The Hpt protein of Nitratidesulfovibrio presents a chemically mixed site: a largely helical surface where leucine and phenylalanine side chains lie among threonines and charged residues. A binder has to cover the nonpolar groups while leaving the polar ones with partners or access to water. The binder here is a nanobody (VHH).

Target sequence: MSQPPLPPVFDIDGVLHRLQGDREFLTLLLDTFLPDFADRLTKMQVALGEGRLADLARLAHSLKGASATIGASRLHQRAAALDQACRDEDMATARLEWLGLLEDADLTREQIGAWLTANRT

Starting nanobody sequence: EVQLVESGGGLVQPGGSLTLSCAASGFTFSDFIMAWYRQAPGKKRELVAIIITDGSTRYMKSVKGRFTISRDNAKNSVYLQMNSLRAEDTAVYYCAAANLLSMEQYWGQGTLVTVSS

All structures and changes in binding are computed, not measured. Numbering runs sequentially along each chain and follows no antibody scheme. Every substitution is in the nanobody, and each mutant is made from and compared with the incumbent, the best design so far.

Leu100→Thr changes a CDR3 residue that rests against target Leu19, Leu29 and Ile70. With this substitution, the nanobody is predicted to be a looser partner, and the starting design stays. Thr100 trades those contacts for hydrogen bonds to the target backbone at Ala68, Thr69 and Gly71, which probably fail to repay the lost hydrophobic burial.

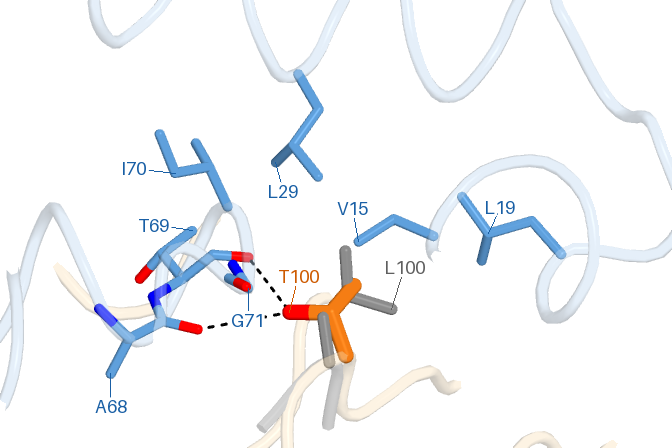
Leu100→Thr is shown with the old side chain gray, the new one orange and target residues blue, including Leu19, Leu29, Thr69 and Ile70. In every panel, a dashed line is a polar contact in that particular model; the discussion ignores those that don't recur across predictions.

Met103→Arg + Gln105→His alters CDR3 where Met103 lies against target Arg18 and Gln105 grazes Arg18, Leu19 and Gln20. Predicted binding is far better, and this mutant becomes the incumbent. Arg103 stays against Arg18 despite their like charges, while His105 makes only marginal contact. Binder Met60 now meets target Glu24 and Leu28, and the binder's Leu100 backbone hydrogen-bonds to Arg18. These additions may contribute, but neither substitution can be credited alone.

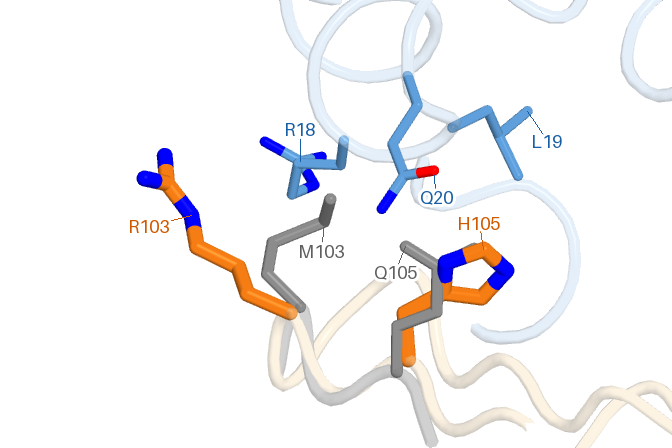
Met103→Arg + Gln105→His is shown beside target Arg18, Leu19 and Gln20.

Arg58→Trp + Leu101→Asn spans two loops. In CDR2, Arg58 contacts target Leu28 and Thr32 and hydrogen-bonds to the Asp31 backbone; in CDR3, Leu101 covers target Ala68, Ser73 and His76. The model reports severely impaired binding, and the pair is dropped. No reliable pose emerges, so contacts cannot show whether bulk at 58 or polarity at 101 is responsible.

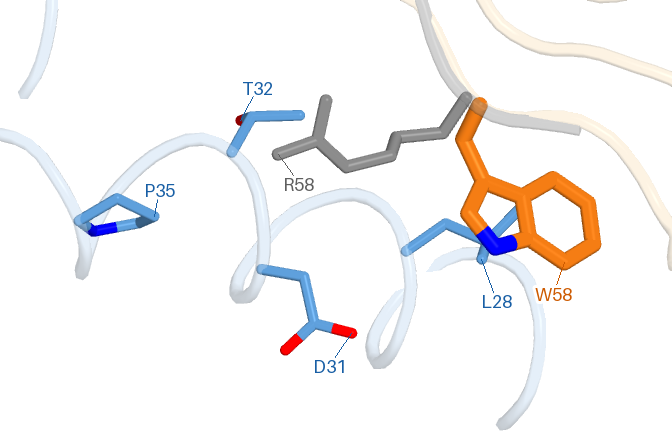
Arg58→Trp is laid onto the earlier design's pose, near target Leu28, Asp31, Thr32 and Pro35.

Leu100→Asp puts a carboxylate where leucine touches target Leu19 and Ile70. The calculation places this mutant far below the incumbent. Its bound geometry is uncertain, but stripping water from a charge in such nonpolar surroundings is a plausible cost.

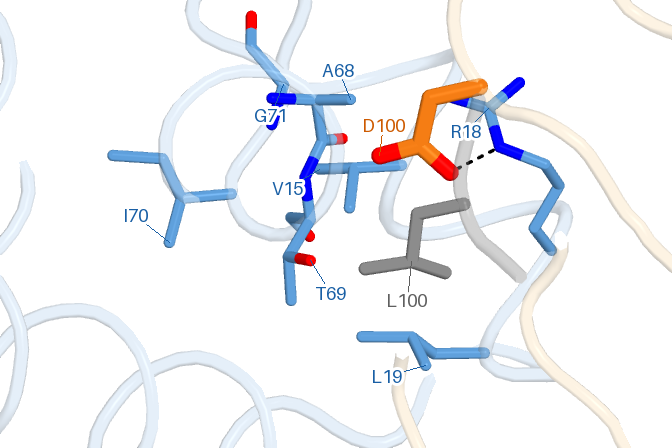
Leu100→Asp is shown with target Val15, Arg18, Leu19 and Ile70.

Ile50→Val removes one carbon from a CDR2 side chain seated on target Phe25, Leu28 and Leu29. It is expected to weaken binding greatly and is not kept. Val50 no longer reaches Leu29, and binder Leu47 loses target Glu24 and Leu28. The shorter side chain seems to loosen packing beyond its own position.

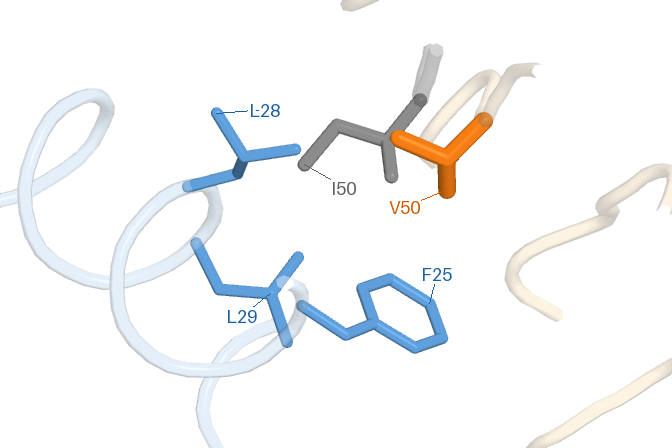
Ile50→Val is shown against target Phe25, Leu28 and Leu29.

Leu101→Thr shortens the CDR3 residue covering target Ala68, Ser73 and His76. The predicted result is a much looser partner, so the incumbent stands. Thr101 hydrogen-bonds to the Ala68 backbone but gives up the leucine's packing, suggesting that this patch needs nonpolar reach more than a hydroxyl.

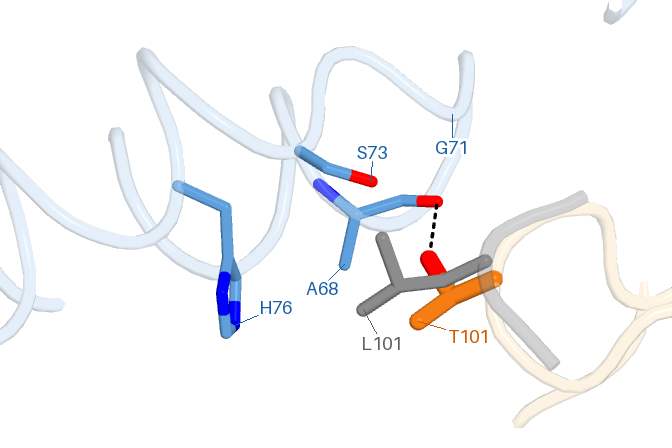
Leu101→Thr is shown with target Ala68, Gly71, Ser73 and His76.

Leu101→Met offers the same three target residues a longer, unbranched side chain. Computed binding is better, and the substitution is carried forward. Met101 keeps the leucine's contacts and adds target Gly71, probably because a flexible thioether chain follows this surface more closely.

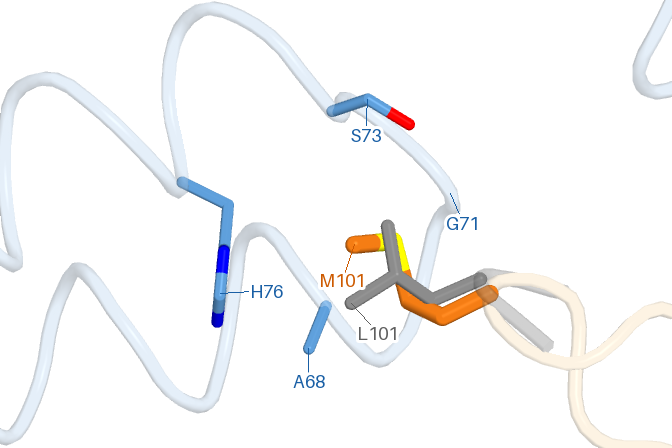
Leu101→Met is shown with target Ala68, Gly71, Ser73 and His76.

Tyr59→Phe removes the hydroxyl from a CDR2 residue that only brushes target Leu28. The model indicates essentially unaltered binding, and tyrosine is retained. Phe59 is just as peripheral, so the hydroxyl appears to matter little to the interface.

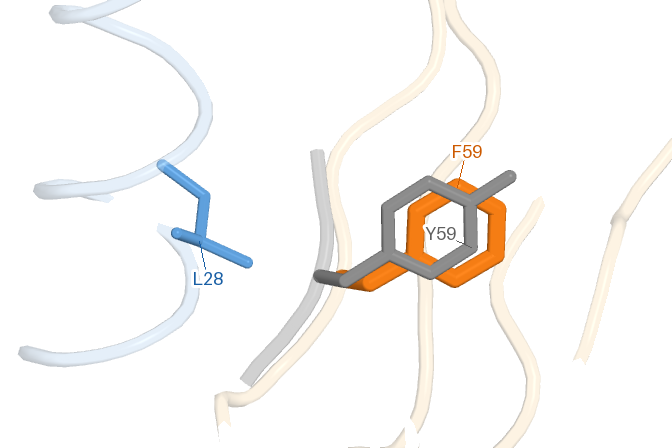
Tyr59→Phe is shown near target Leu28.

Ala98→Val enlarges a CDR3 residue that scarcely reaches target Phe25. The prediction puts it above the incumbent, which it replaces. Val98 sits against both Leu19 and Phe25 of the target, and binder His105 settles against target Gln20. The added methyl groups likely fill space that alanine leaves open.

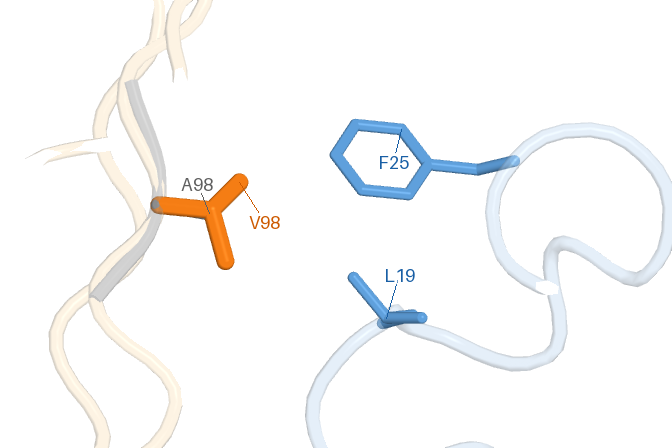
Ala98→Val is shown with target Leu19 and Phe25.

Ile52→Asn + Arg58→Met changes CDR2, where Ile52 contacts target Thr32 and Thr69, and Arg58 engages Leu28, Thr32 and the Asp31 backbone. The pair is expected to weaken binding sharply and is discarded. Asn52 retains only Thr69, while Met58 lies on Leu28 and Leu29 without the hydrogen bond. Both thus leave Thr32, a possible cause, although their separate effects are unresolved.

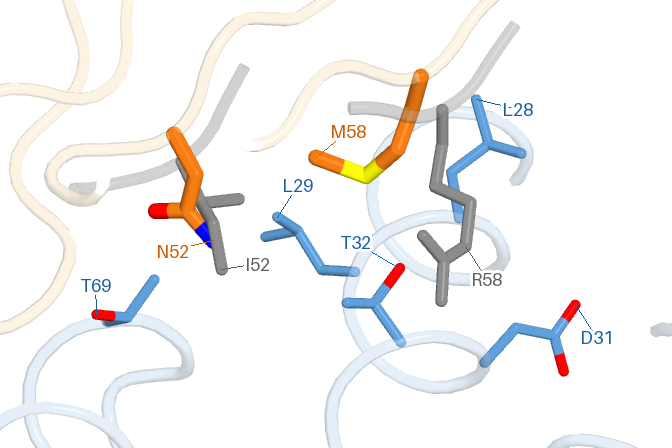
Ile52→Asn + Arg58→Met is shown with target Leu28, Leu29, Asp31, Thr32 and Thr69.

Ala35→Trp introduces an indole at a CDR1 position whose methyl group touches target Phe25. If it is built in, the target is predicted to find the nanobody a far looser partner, so alanine stays. The model settles on no dependable arrangement; a site where alanine already meets the target probably has no room for tryptophan.

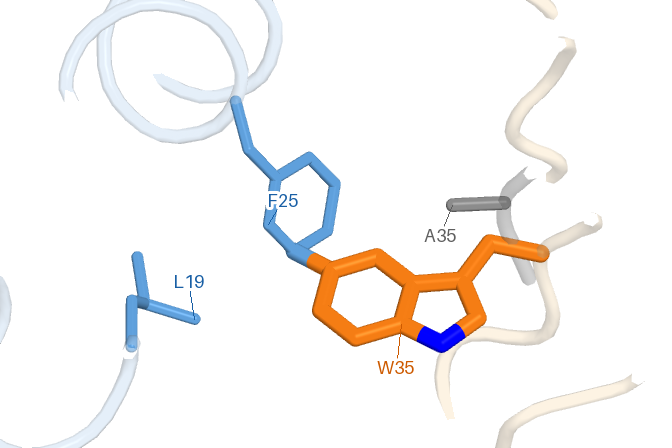
Ala35→Trp is shown beside target Leu19 and Phe25.

Arg58→Lys preserves the positive charge of the residue that lies along target Leu28 and Thr32 and bonds to the Asp31 backbone. The computed comparison is about even, and arginine remains. Lys58 lacks that hydrogen bond but rests against all three residues, suggesting that a long aliphatic stem with a cationic tip is sufficient.

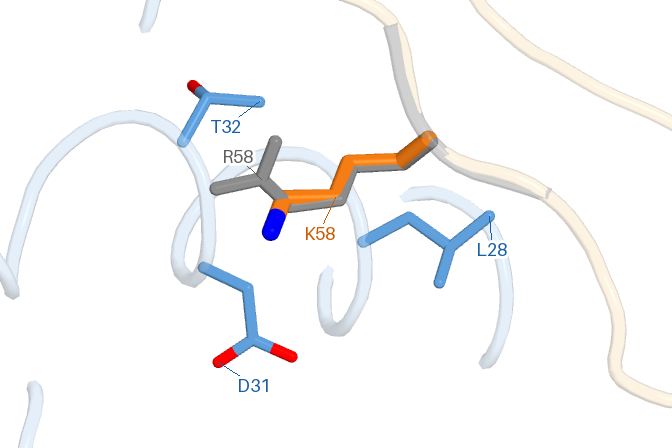
Arg58→Lys is shown with target Leu28, Asp31 and Thr32.

Leu100→Tyr + Arg103→Leu changes two CDR3 residues. In the incumbent, Leu100 contacts target Val15, Leu19 and Ile70 and bonds through its backbone to target Arg18, which Arg103 also touches. Modelled binding is heavily impaired, and neither substitution is kept. The pose shifts: Tyr100 moves to target Thr69, Leu103 meets Arg18 and Leu19, and binder Ile33 and Ala35 lose contacts. Disturbed CDR1 packing may contribute, but the pair does not reveal which substitution causes it.

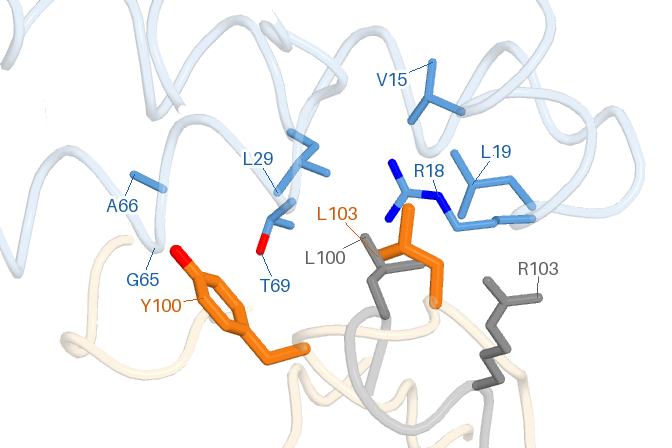
Leu100→Tyr + Arg103→Leu is shown with the old binder laid onto the new pose, near target Val15, Arg18, Leu19 and Thr69.

Leu100→Trp places a larger hydrophobe where leucine meets target Val15, Leu19 and Ile70. It ranks far below the incumbent in predicted binding. Trp100 keeps these neighbours and extends to target Leu29, Thr69 and Gly71, yet the backbone bond to Arg18 disappears, and binder Ile33 and His105 lose target Phe25 and Gln20, respectively. The ring may gain its contacts at the expense of the surrounding fit.

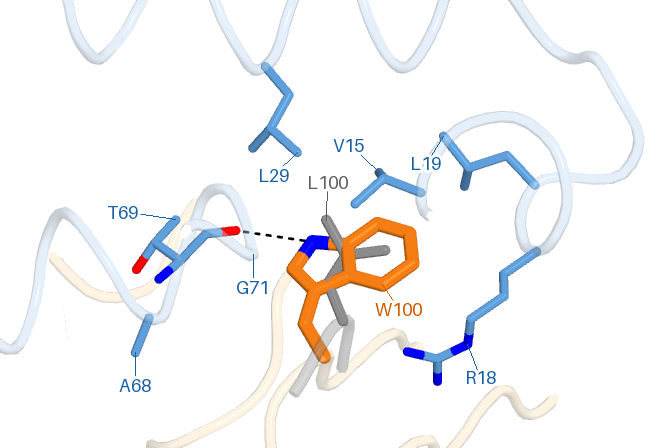
Leu100→Trp is shown among target Val15, Arg18, Leu19, Leu29, Thr69 and Gly71.

Arg58→Ser + Val98→Thr puts hydroxyls at the CDR2 position facing target Leu28, Asp31 and Thr32 and the CDR3 position facing Leu19 and Phe25. Binding is expected to weaken, and the incumbent stands. Ser58 retains only Leu28 and Thr98 only Phe25. Shorter reach at 58, added polarity at 98, or both could account for the decline.

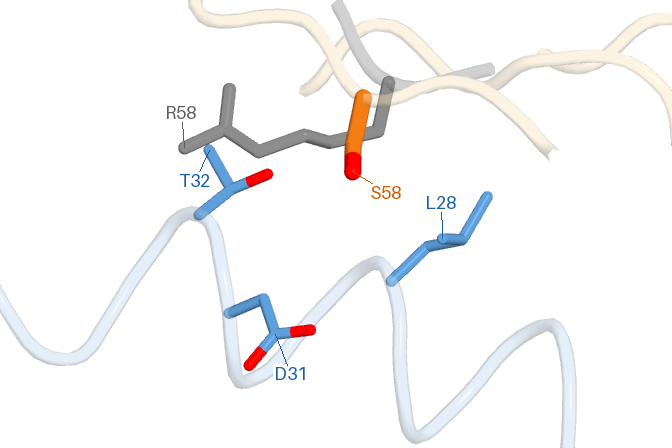
Arg58→Ser is shown with target Leu28, Asp31 and Thr32.

Arg58→Phe sets an aromatic ring where arginine engages target Leu28, Thr32 and the Asp31 backbone. This makes the nanobody a looser partner in the model and is not adopted. Phe58 still touches Leu28 and Thr32 but cannot make the hydrogen bond, and binder Leu47 and Met60 both lose Leu28. Since lysine also lacks that bond, lost charge or flexibility is the likelier explanation.

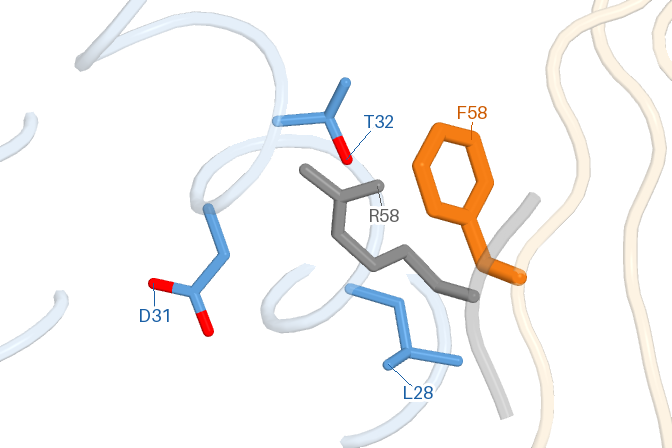
Arg58→Phe is shown with target Leu28, Asp31 and Thr32.

Arg103→Leu, now alone, removes the positive charge lying against target Arg18. Relative to the incumbent, computed binding is far worse, and arginine stays. No trustworthy pose is obtained, and the contacts do not explain why relieving an apparent repulsion should hurt. This substitution could by itself account for the earlier loss with Leu100→Tyr + Arg103→Leu.

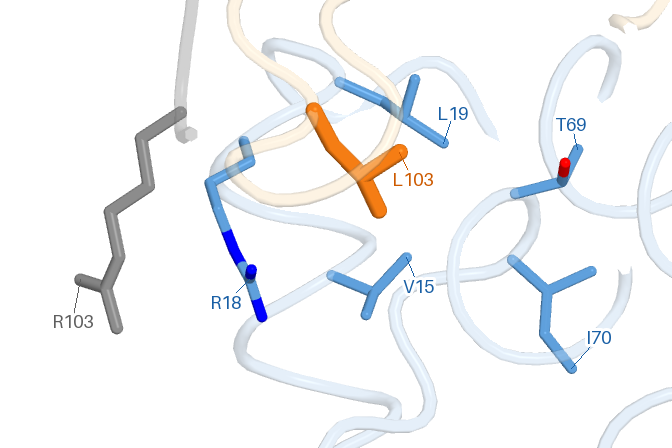
Arg103→Leu is laid onto the earlier design's pose, near target Val15, Arg18, Leu19 and Ile70.

Ile50→Tyr brings a phenol to the CDR2 position seated on target Phe25, Leu28 and Leu29. The model returns greatly impaired binding, and isoleucine is retained. Tyr50 keeps those contacts and hydrogen-bonds to target Thr32 and the Leu28 backbone, but binder Ala35, Tyr37 and Leu47 lose their packing against target Phe25, Asp22 and Glu24, respectively. Together with the valine result, this suggests a narrow tolerance for size.

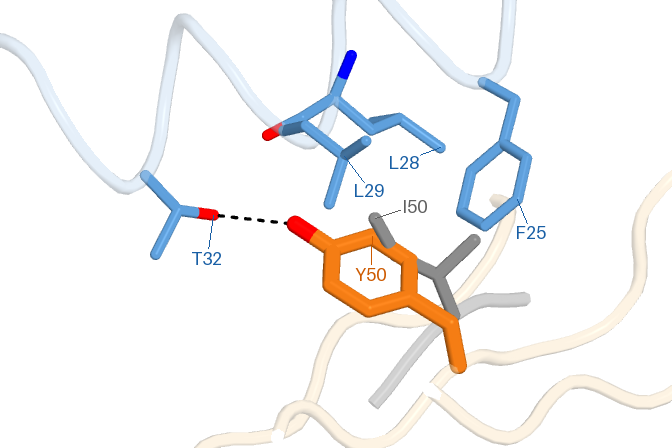
Ile50→Tyr is shown with target Phe25, Leu28, Leu29 and Thr32.

The best design carries Ala98→Val + Leu101→Met + Met103→Arg + Gln105→His, all in CDR3. It is predicted to bind far better than the start, with a confidently modelled interface.

Final nanobody sequence: EVQLVESGGGLVQPGGSLTLSCAASGFTFSDFIMAWYRQAPGKKRELVAIIITDGSTRYMKSVKGRFTISRDNAKNSVYLQMNSLRAEDTAVYYCAAVNLMSREHYWGQGTLVTVSS

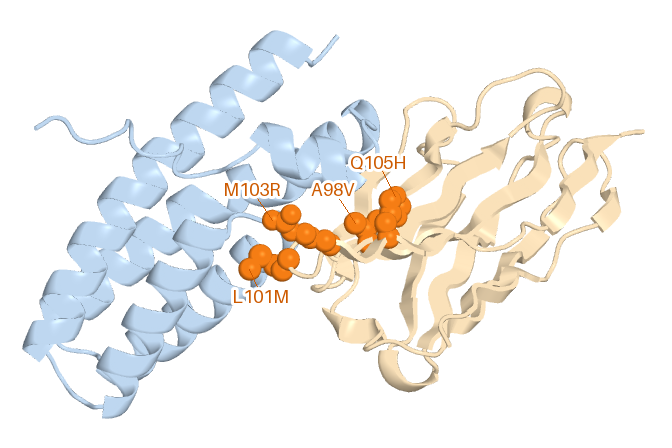
The whole final complex is shown with the target pale blue, the binder pale orange and side chains that differ from the start as orange spheres.

The predictions favor a closely fitted nonpolar surface over target Phe25, Leu28 and Leu29, supplied by binder Ile33, Ala35, Leu47, Ile50 and Met60, with Ile52 alongside on target Thr32 and Thr69. In CDR3 they favor valine at 98 and leucine at 100 around target Leu19, and flexible methionine at 101 over target Ala68, Gly71, Ser73 and His76. Binder Tyr37, Thr53 and Trp107 add modelled hydrogen bonds to target Asp22, Thr69 and Gln20, respectively, though no mutant tests them.

Position 58 is predicted to do best with a long cationic side chain, arginine or lysine, and position 103 with arginine despite the neighbouring target Arg18. The predictions argue against large aromatics at 35, 50 and 100, a shorter side chain at 50, leucine at 103, and small polar residues at 100 or 101. At this site, they favor preserving the hydrophobic fit over adding hydrogen bonds that disturb it.